Q: One lysine on the target touches both chains of the starting antibody Fv. The target is a LexA repressor DNA-binding domain-containing protein, or one domain of it.

Its sequence is: MGENFNYDFRTPLQKQQDERKKNIIAMFADFRAKAPAETSDSRIMLAVSQRVGCTQQNVRVILIKAGLITPKKRRAAVRK

The starting design is: VH: EVQLVQSGAEVKKPGASVKVSCKASGYLPKLDKAYWVRQAPGQGLEWIGEILPLIGHTNFNEKFKSRATLTVDTSTSTAYLELSSLRSEDTAVYYCARGYGFAYWGQGTLVTVSS VL: DIQMTQSPSSLSASVGDRVTITCKASQNVNKFVAWFQQKPGKAPKGLIRSASTLESGVPSRFSGSGSGTDFTLTISSLQPEDFATYYCQQHDSTPYTFGQGTKVEIK

A model of the two together, with the target as the first chain:
Amino acid sequence: MGENFNYDFRTPLQKQQDERKKNIIAMFADFRAKAPAETSDSRIMLAVSQRVGCTQQNVRVILIKAGLITPKKRRAAVRK
Amino acid sequence: EVQLVQSGAEVKKPGASVKVSCKASGYLPKLDKAYWVRQAPGQGLEWIGEILPLIGHTNFNEKFKSRATLTVDTSTSTAYLELSSLRSEDTAVYYCARGYGFAYWGQGTLVTVSS
Amino acid sequence: DIQMTQSPSSLSASVGDRVTITCKASQNVNKFVAWFQQKPGKAPKGLIRSASTLESGVPSRFSGSGSGTDFTLTISSLQPEDFATYYCQQHDSTPYTFGQGTKVEIK
Repeated sequence: MGENFNYDFRTPLQKQQDERKKNIIAMFADFRAKAPAETSDSRIMLAVSQRVGCTQQNVRVILIKAGLITPKKRRAAVRK
Repeated sequence: EVQLVQSGAEVKKPGASVKVSCKASGYLPKLDKAYWVRQAPGQGLEWIGEILPLIGHTNFNEKFKSRATLTVDTSTSTAYLELSSLRSEDTAVYYCARGYGFAYWGQGTLVTVSS
Repeated sequence: DIQMTQSPSSLSASVGDRVTITCKASQNVNKFVAWFQQKPGKAPKGLIRSASTLESGVPSRFSGSGSGTDFTLTISSLQPEDFATYYCQQHDSTPYTFGQGTKVEIK
């Protein structure tokens, strides 16, 4: 191969899941814009999760990976 | 302040395509969407679609979905509308808008479709 | 699609008059209605978002109200620069839709 190009090795299921993540991000953007500025990100994530039919934590993980919210610090909660 | 500058007027024949650009300057939030609206001569406003630049997610008015393509070049802060298979009824001023509630508008791009 | 119907289609008014324009949605759009002003040959200008929130730089004589299906734009004391066409728009759900416009003319 004498040229640079990208291969998309994703399966059809992986493509479907990636599109679902994009839809969740887009819905969060829409709800964030419509909600009052003082509405917490957690309440927006809950609204998104209820509309999509998934857990709030699933929405949170997607948004953290997209750089849209900051993870909460969990050091005090990690005790053995 | 946010400013939106669109590409110049275009004259096209039926069946051709047109690509309109919209360059943004100033601060826009990461989740801000780019919107496209058109206005035929003497007519009201018609929403074409939107794109979220962060992830490329689009929504279209079904009327345009088969013929419209929305893209963004994030390195130049430029959004693009491409409309294919042009007809005389596509003659209109095409606007881009940014900001929630369509707060900022470009100056408009006249596209004339005639034989 | 949500239809937005404005009333009246046009009106004539004098400087200083109170002007009221209404917009009715074919279904509940919550508070997600915007109002725009457009002068001939110019791009629309945002006046109101989310039914009642004034956009930055918009004179306080403009106000908006409503929720659900019935919305109102009011100009408390019409000024010479307010003669224009006004559009409502719902942005509750896609496709976003505009009213047909209300032309405000000098009497």

How does the antibody sit around that lysine?

A: Every structure and outcome here is a prediction model's view of the interface, with no laboratory measurement behind it. The lysine is target Lys34, with numbering sequential along each chain. Light CDR-L1 and CDR-L3 meet heavy CDR-H3 there, while heavy CDR-H1 and CDR-H2 cover the preceding stretch of helix and a loop carrying target Leu68. Each trial alters the working design, meaning the best so far.

Q: Heavy Leu31 rests against target Phe28, Ala29 and Leu68. Does glycine in its place help or hurt?

A: It hurts predicted binding. Glycine only grazes target Ala29 and Leu68, and heavy Lys30 loses its hydrogen bond to target Gly67. Removing the side chain probably leaves this patch uncovered and loosens the loop.

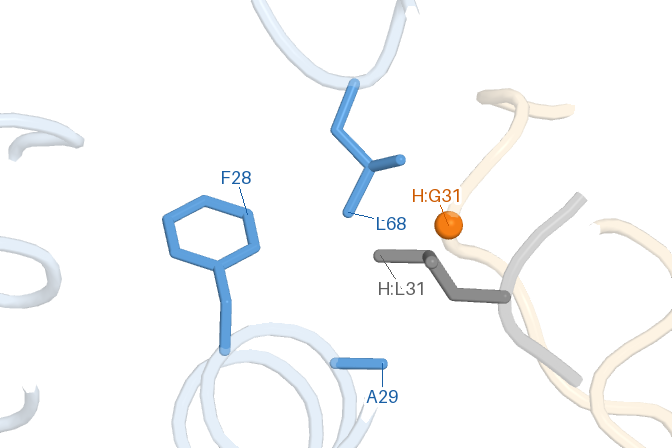
Glycine in place of heavy Leu31, with the old side chain gray, the new residue orange, and target Phe28, Ala29 and Leu68 blue. Throughout, dashed lines are the polar contacts of just the one model drawn; the text follows the consensus of the predictions, so the two can differ.

Q: Heavy His57 touches target Lys22 and Ala26 and hydrogen-bonds to Asn23, while the backbone of light Asp92 bonds to target Lys34. Explain what tyrosine in place of His57, with arginine in place of Asp92, does.

A: The pair impairs modelled binding. Arginine keeps the backbone bond, but tyrosine loses target Asn23, and heavy Leu52 leaves target Ala26. Either change could be responsible.

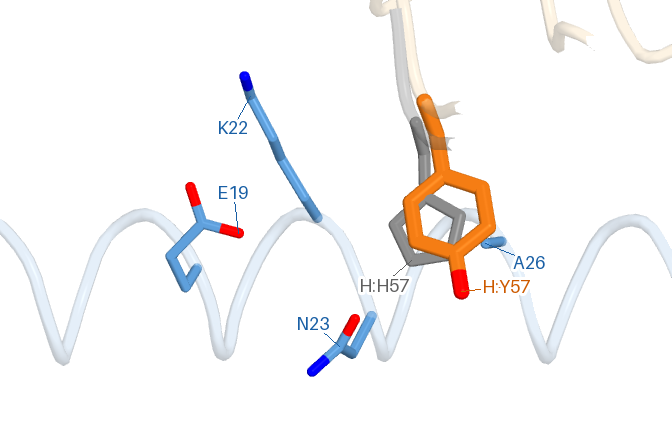
Tyrosine in place of heavy His57, beside target Lys22, Asn23 and Ala26.

Q: Heavy Lys30 hydrogen-bonds to the backbone of target Gly67 and leans on Leu68. Is arginine in its place positive, negative or null for affinity?

A: Null, most likely, by prediction. Arginine keeps the bond without the Leu68 contact, so either long donor seems to serve. Lysine stays.

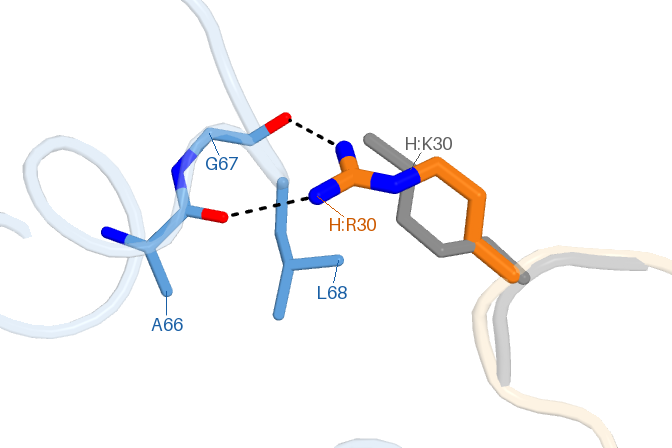
Arginine in place of heavy Lys30, near target Ala66, Gly67 and Leu68.

Q: Heavy Leu54 touches target Leu68, and heavy Tyr100 lies against target Ala33 and Lys34. Is tryptophan in place of Leu54, with glutamate in place of Tyr100, an improvement?

A: No, a large predicted regression. Tryptophan reaches target Ala66 as well as Leu68, but glutamate hardly meets Ala33. Losing the tyrosine ring may be costly, though this trial cannot separate the changes.

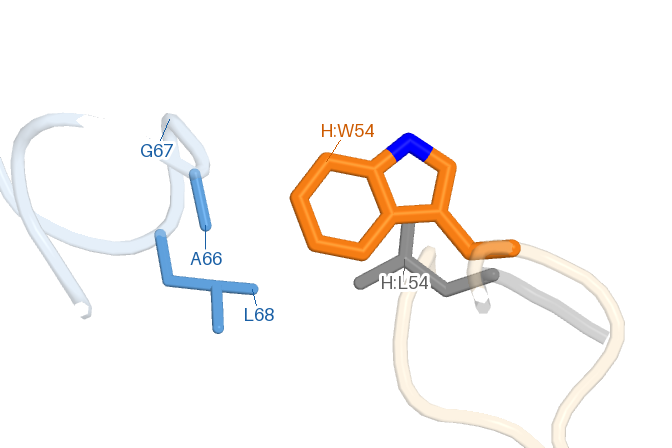
Tryptophan in place of heavy Leu54, near target Ala66, Gly67 and Leu68.

Q: Rate glutamine alone in place of heavy Tyr100, the ring over target Ala33 and Lys34.

A: Harmful, most likely, in the model. Glutamine touches Ala33 and hydrogen-bonds to its backbone but loses Lys34. Even with a new salt bridge from heavy Lys33 to target Asp30, polar contacts apparently cannot replace the broad aromatic surface.

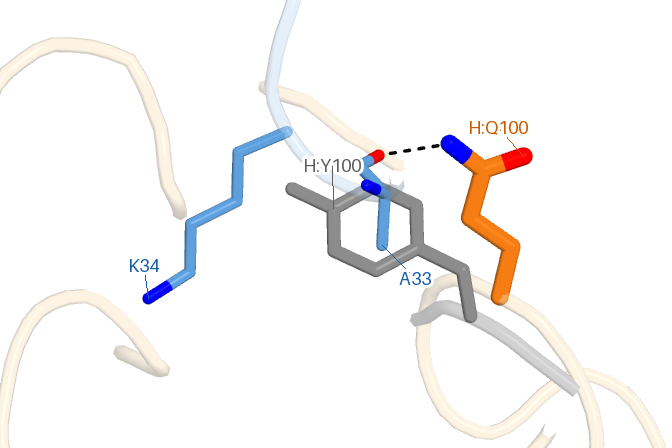
Glutamine in place of heavy Tyr100, beside target Ala33 and Lys34.

Q: Heavy Leu52 sits against target Ala26. Does phenylalanine in its place help or hurt?

A: It hurts computed binding. The ring spreads over target Ile25, Ala26 and Ala29, but heavy Leu31 loses target Phe28. The extra bulk may disturb its neighbour's fit.

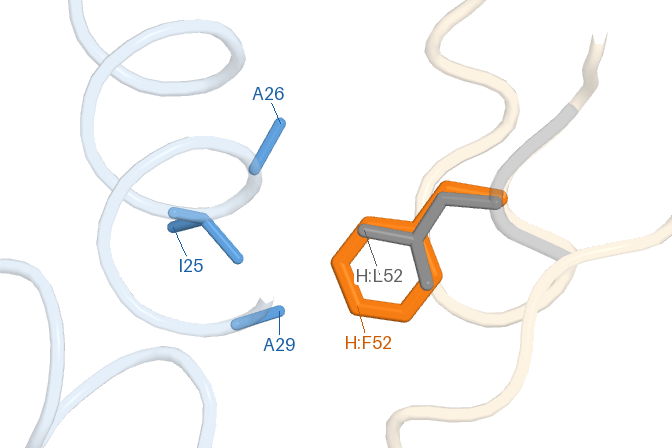
Phenylalanine in place of heavy Leu52, with target Ile25, Ala26 and Ala29.

Q: Heavy Lys33 only brushes target Ala26 and Asp30, and light Asp92 has its backbone bond to target Lys34. Explain what tyrosine in place of Lys33, with methionine in place of Asp92, does.

A: Together they greatly impair predicted binding. The model cannot place the antibody reliably, so there are no contacts to interpret, and neither change can be singled out.

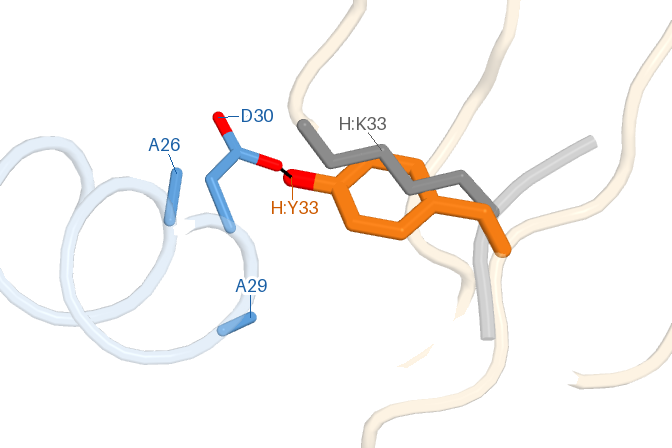
Tyrosine in place of heavy Lys33, with target Ala26, Ala29 and Asp30.

Q: Heavy Ile55 contacts target Lys22 and Ile25. Rate leucine in its place as positive, negative or null.

A: Negative, most likely, for modelled affinity. Leucine keeps both contacts, but the antibody shifts. Despite gains that include the salt bridge to target Asp30, heavy His57 loses its bond to target Asn23, and heavy Tyr100 trades target Lys34 for Arg32. Isoleucine's branching near the backbone may suit this spot better.

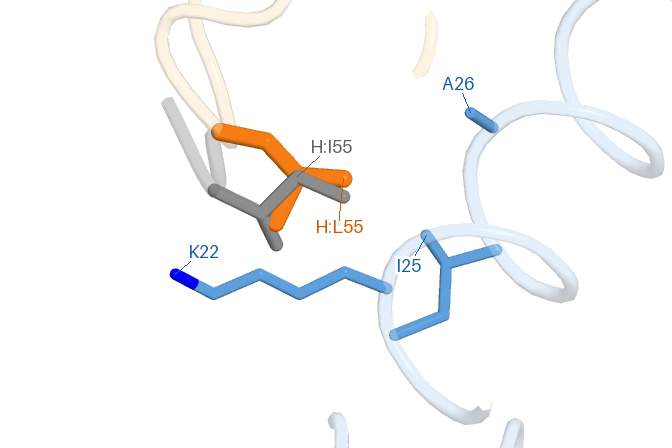
Leucine in place of heavy Ile55, beside target Lys22, Ile25 and Ala26.

Q: Light Phe32 lies against target Lys34. Does the variant with threonine in its place represent an improvement?

A: Yes, a predicted improvement, and it becomes the working design. Threonine still touches Lys34, and the pose shifts. Heavy Lys33 forms the salt bridge with target Asp30, although heavy Glu50 brings a like charge close. Heavy Leu52 moves from target Ala26 to Ala29, and heavy His57 loses target Lys22 and the Asn23 bond. A smaller side chain may let the antibody settle better; the bridge alone is no explanation, since it also appears in poorer variants.

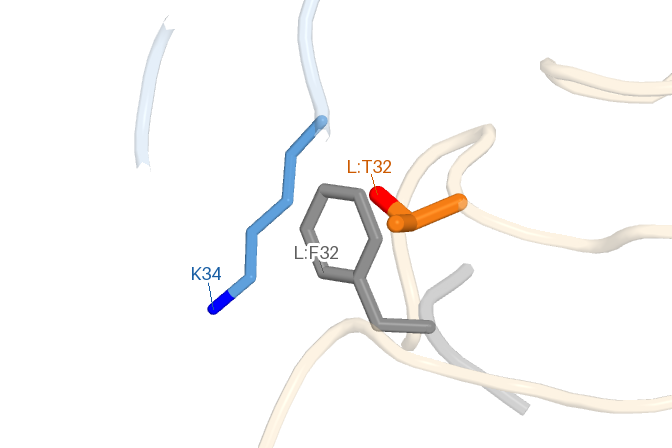
Threonine in place of light Phe32, beside target Lys34.

Q: Heavy His57 now rests on just target Ala26. Does leucine in its place help or hurt?

A: It hurts, by prediction. Leucine scarcely reaches Ala26, suggesting that the flat, polar ring fits this edge better.

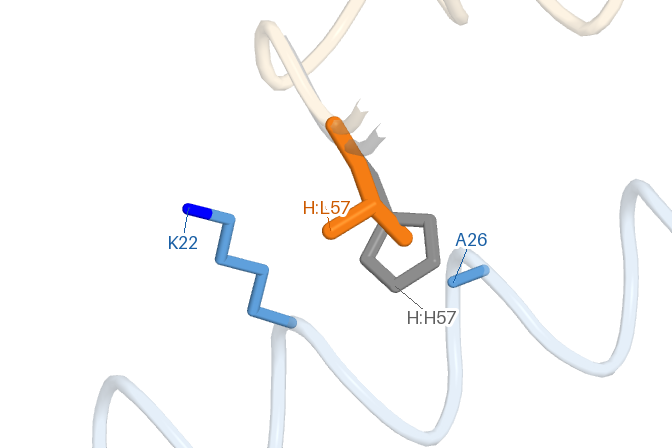
Leucine in place of heavy His57, near target Lys22 and Ala26.

Q: Explain what tryptophan does in place of light Thr32, which touches target Lys34.

A: It severely impairs computed binding. Tryptophan also touches Lys34, but the backbone bond to that lysine passes from light Asp92 to light His91. Heavy His57 regains its earlier contacts, while heavy Ile55 loses target Ala26. Threonine outdoes both aromatics, so bulk here probably hinders seating.

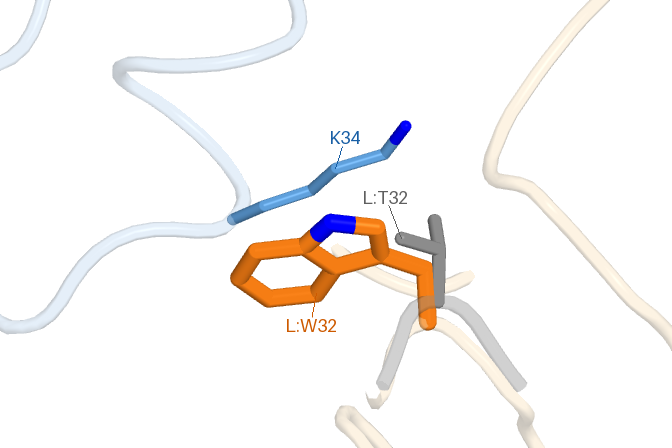
Tryptophan in place of light Thr32, beside target Lys34, with the old binder laid onto the new pose.

Q: Heavy Leu52 now touches target Ala29, and heavy Tyr100 covers target Arg32 and Ala33. Rate methionine in place of Leu52, with threonine in place of Tyr100.

A: Very harmful, most likely, to predicted binding. Methionine keeps Ala29, whereas threonine only skims Ala33. The missing ring is a plausible cause, given the glutamine trial, but methionine may contribute.

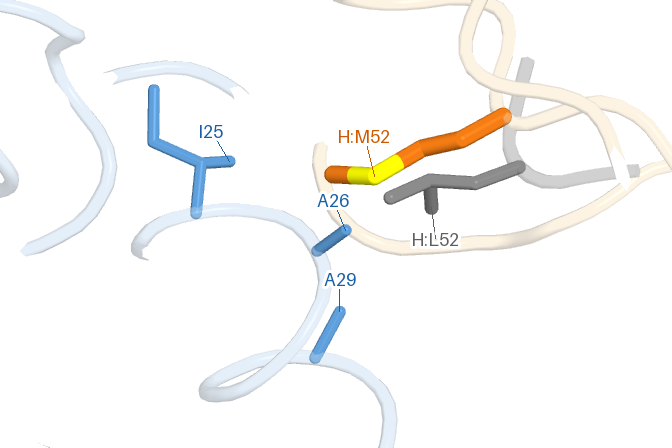
Methionine in place of heavy Leu52, with target Ile25, Ala26 and Ala29.

Q: Heavy Tyr35 makes only glancing contact with target Ala33. Is phenylalanine in its place positive, negative or null?

A: Strongly negative, most likely, for computed affinity. Phenylalanine has no consistent contact with the target. So small a contact loss does not explain the result; perhaps the hydroxyl supports the antibody's own loops.

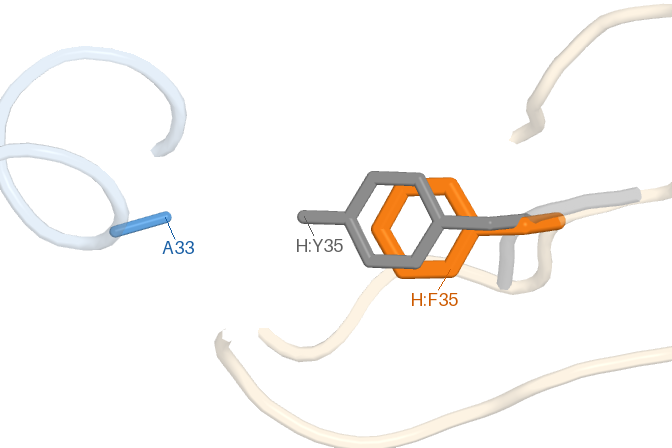
Phenylalanine in place of heavy Tyr35, with target Ala33.

Q: Heavy Leu54 touches target Leu68, while light Glu55 has no lasting contact with the target. Is isoleucine in place of Leu54, with glutamine in place of Glu55, an improvement?

A: Yes, a modelled improvement, and both enter the working design. Isoleucine keeps Leu68, and glutamine still has no regular partner on the target. The contacts neither explain the gain nor show which change supplies it.

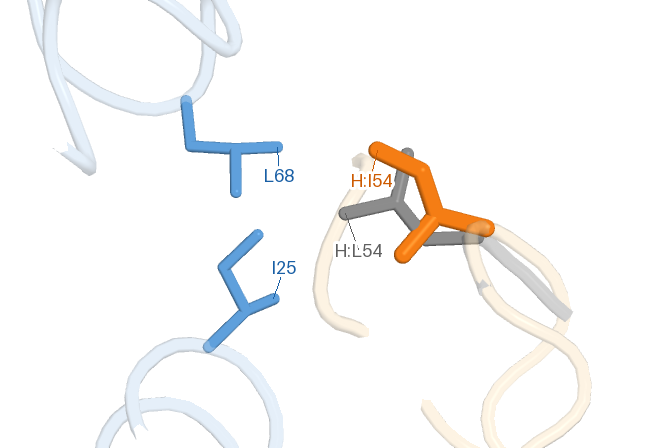
Isoleucine in place of heavy Leu54, near target Ile25 and Leu68.

Q: Rate arginine in place of heavy Leu31, which covers target Phe28, Ala29 and Leu68.

A: Beneficial, most likely, in the prediction, and it is carried forward. Arginine forms a salt bridge with target Asp41, hydrogen-bonds to the backbone of target Leu68, and lies against Leu68 and Arg32. These gains presumably outweigh the like charge of that target arginine. Heavy Leu52 and Ile54 both pick up target Ile25, while heavy Lys30 now simply touches target Gly67, giving up its hydrogen bond and Leu68.

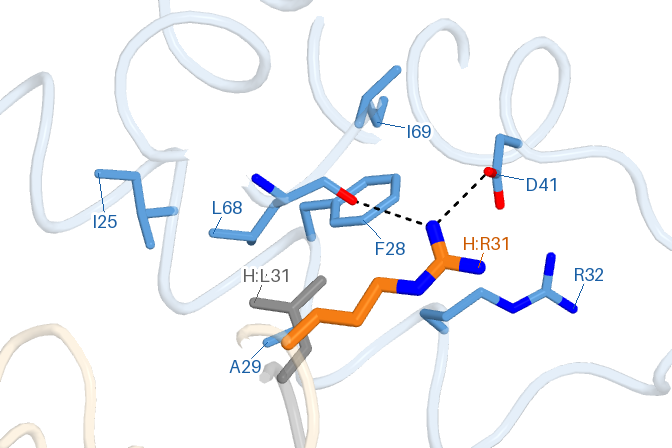
Arginine in place of heavy Leu31, with target Phe28, Ala29, Arg32, Asp41 and Leu68.

Q: Heavy Leu52 now sits on target Ile25 and Ala29. Does aspartate in its place help or hurt?

A: It hurts predicted binding badly, and no dependable pose emerges. A short, charged side chain would probably have to shed water against this nonpolar patch without gaining a partner.

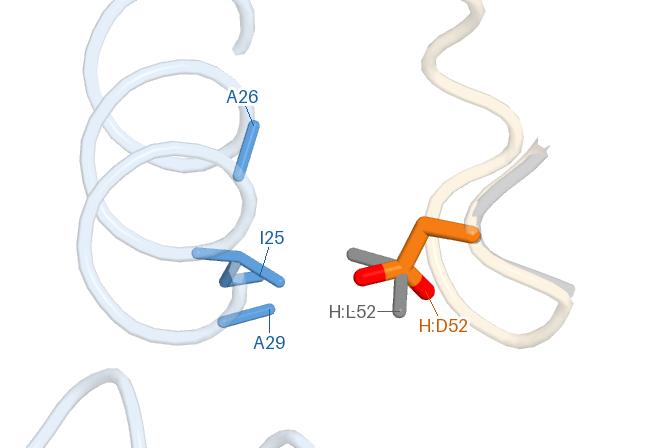
Aspartate in place of heavy Leu52, laid onto the earlier design's pose, with target Ile25, Ala26 and Ala29.

Q: Which design is best overall?

A: The one with heavy Arg31 and Ile54 and light Thr32 and Gln55. It is predicted to bind far better than the start, and its interface is modelled with confidence.

Its sequence is: VH: EVQLVQSGAEVKKPGASVKVSCKASGYLPKRDKAYWVRQAPGQGLEWIGEILPIIGHTNFNEKFKSRATLTVDTSTSTAYLELSSLRSEDTAVYYCARGYGFAYWGQGTLVTVSS VL: DIQMTQSPSSLSASVGDRVTITCKASQNVNKTVAWFQQKPGKAPKGLIRSASTLQSGVPSRFSGSGSGTDFTLTISSLQPEDFATYYCQQHDSTPYTFGQGTKVEIK

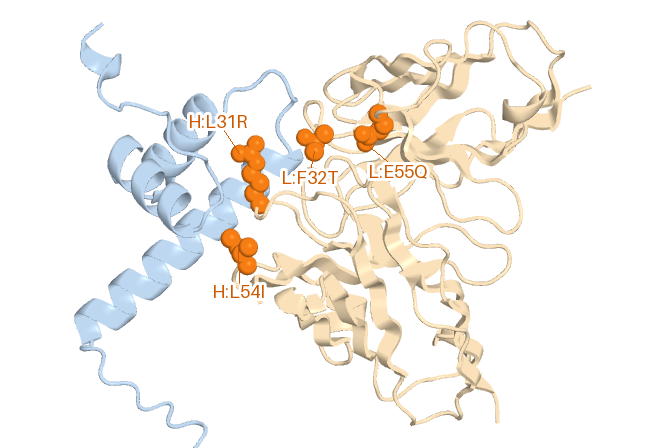
The whole final complex, with the target pale blue, the binder pale orange, and side chains that differ from the start as orange spheres.

Q: What does this target want from a binder?

A: The predictions favor medium-sized aliphatic side chains over target Ile25, Ala26, Ala29 and Leu68, supplied by heavy Leu52, Ile54 and Ile55, although Ile54 is tested only alongside light Gln55. Around that patch they favor long, positive side chains that reach the target's acids: heavy Arg31 for Asp41 and heavy Lys33 for Asp30. Toward the helix end they favor the ring of heavy Tyr100 over target Arg32 and Ala33, and small light Thr32 beside target Lys34, which the backbone of light Asp92 also holds. Heavy Tyr35 and His57 seem worth keeping despite their modest contacts, while heavy position 30 accepts lysine or arginine in the starting design.

The predictions argue against glycine at heavy 31, phenylalanine or aspartate at heavy 52, a smaller polar residue at heavy 100, and large aromatics at light 32. Even conservative changes, such as leucine at heavy 55 or phenylalanine at heavy 35, are expected to weaken binding.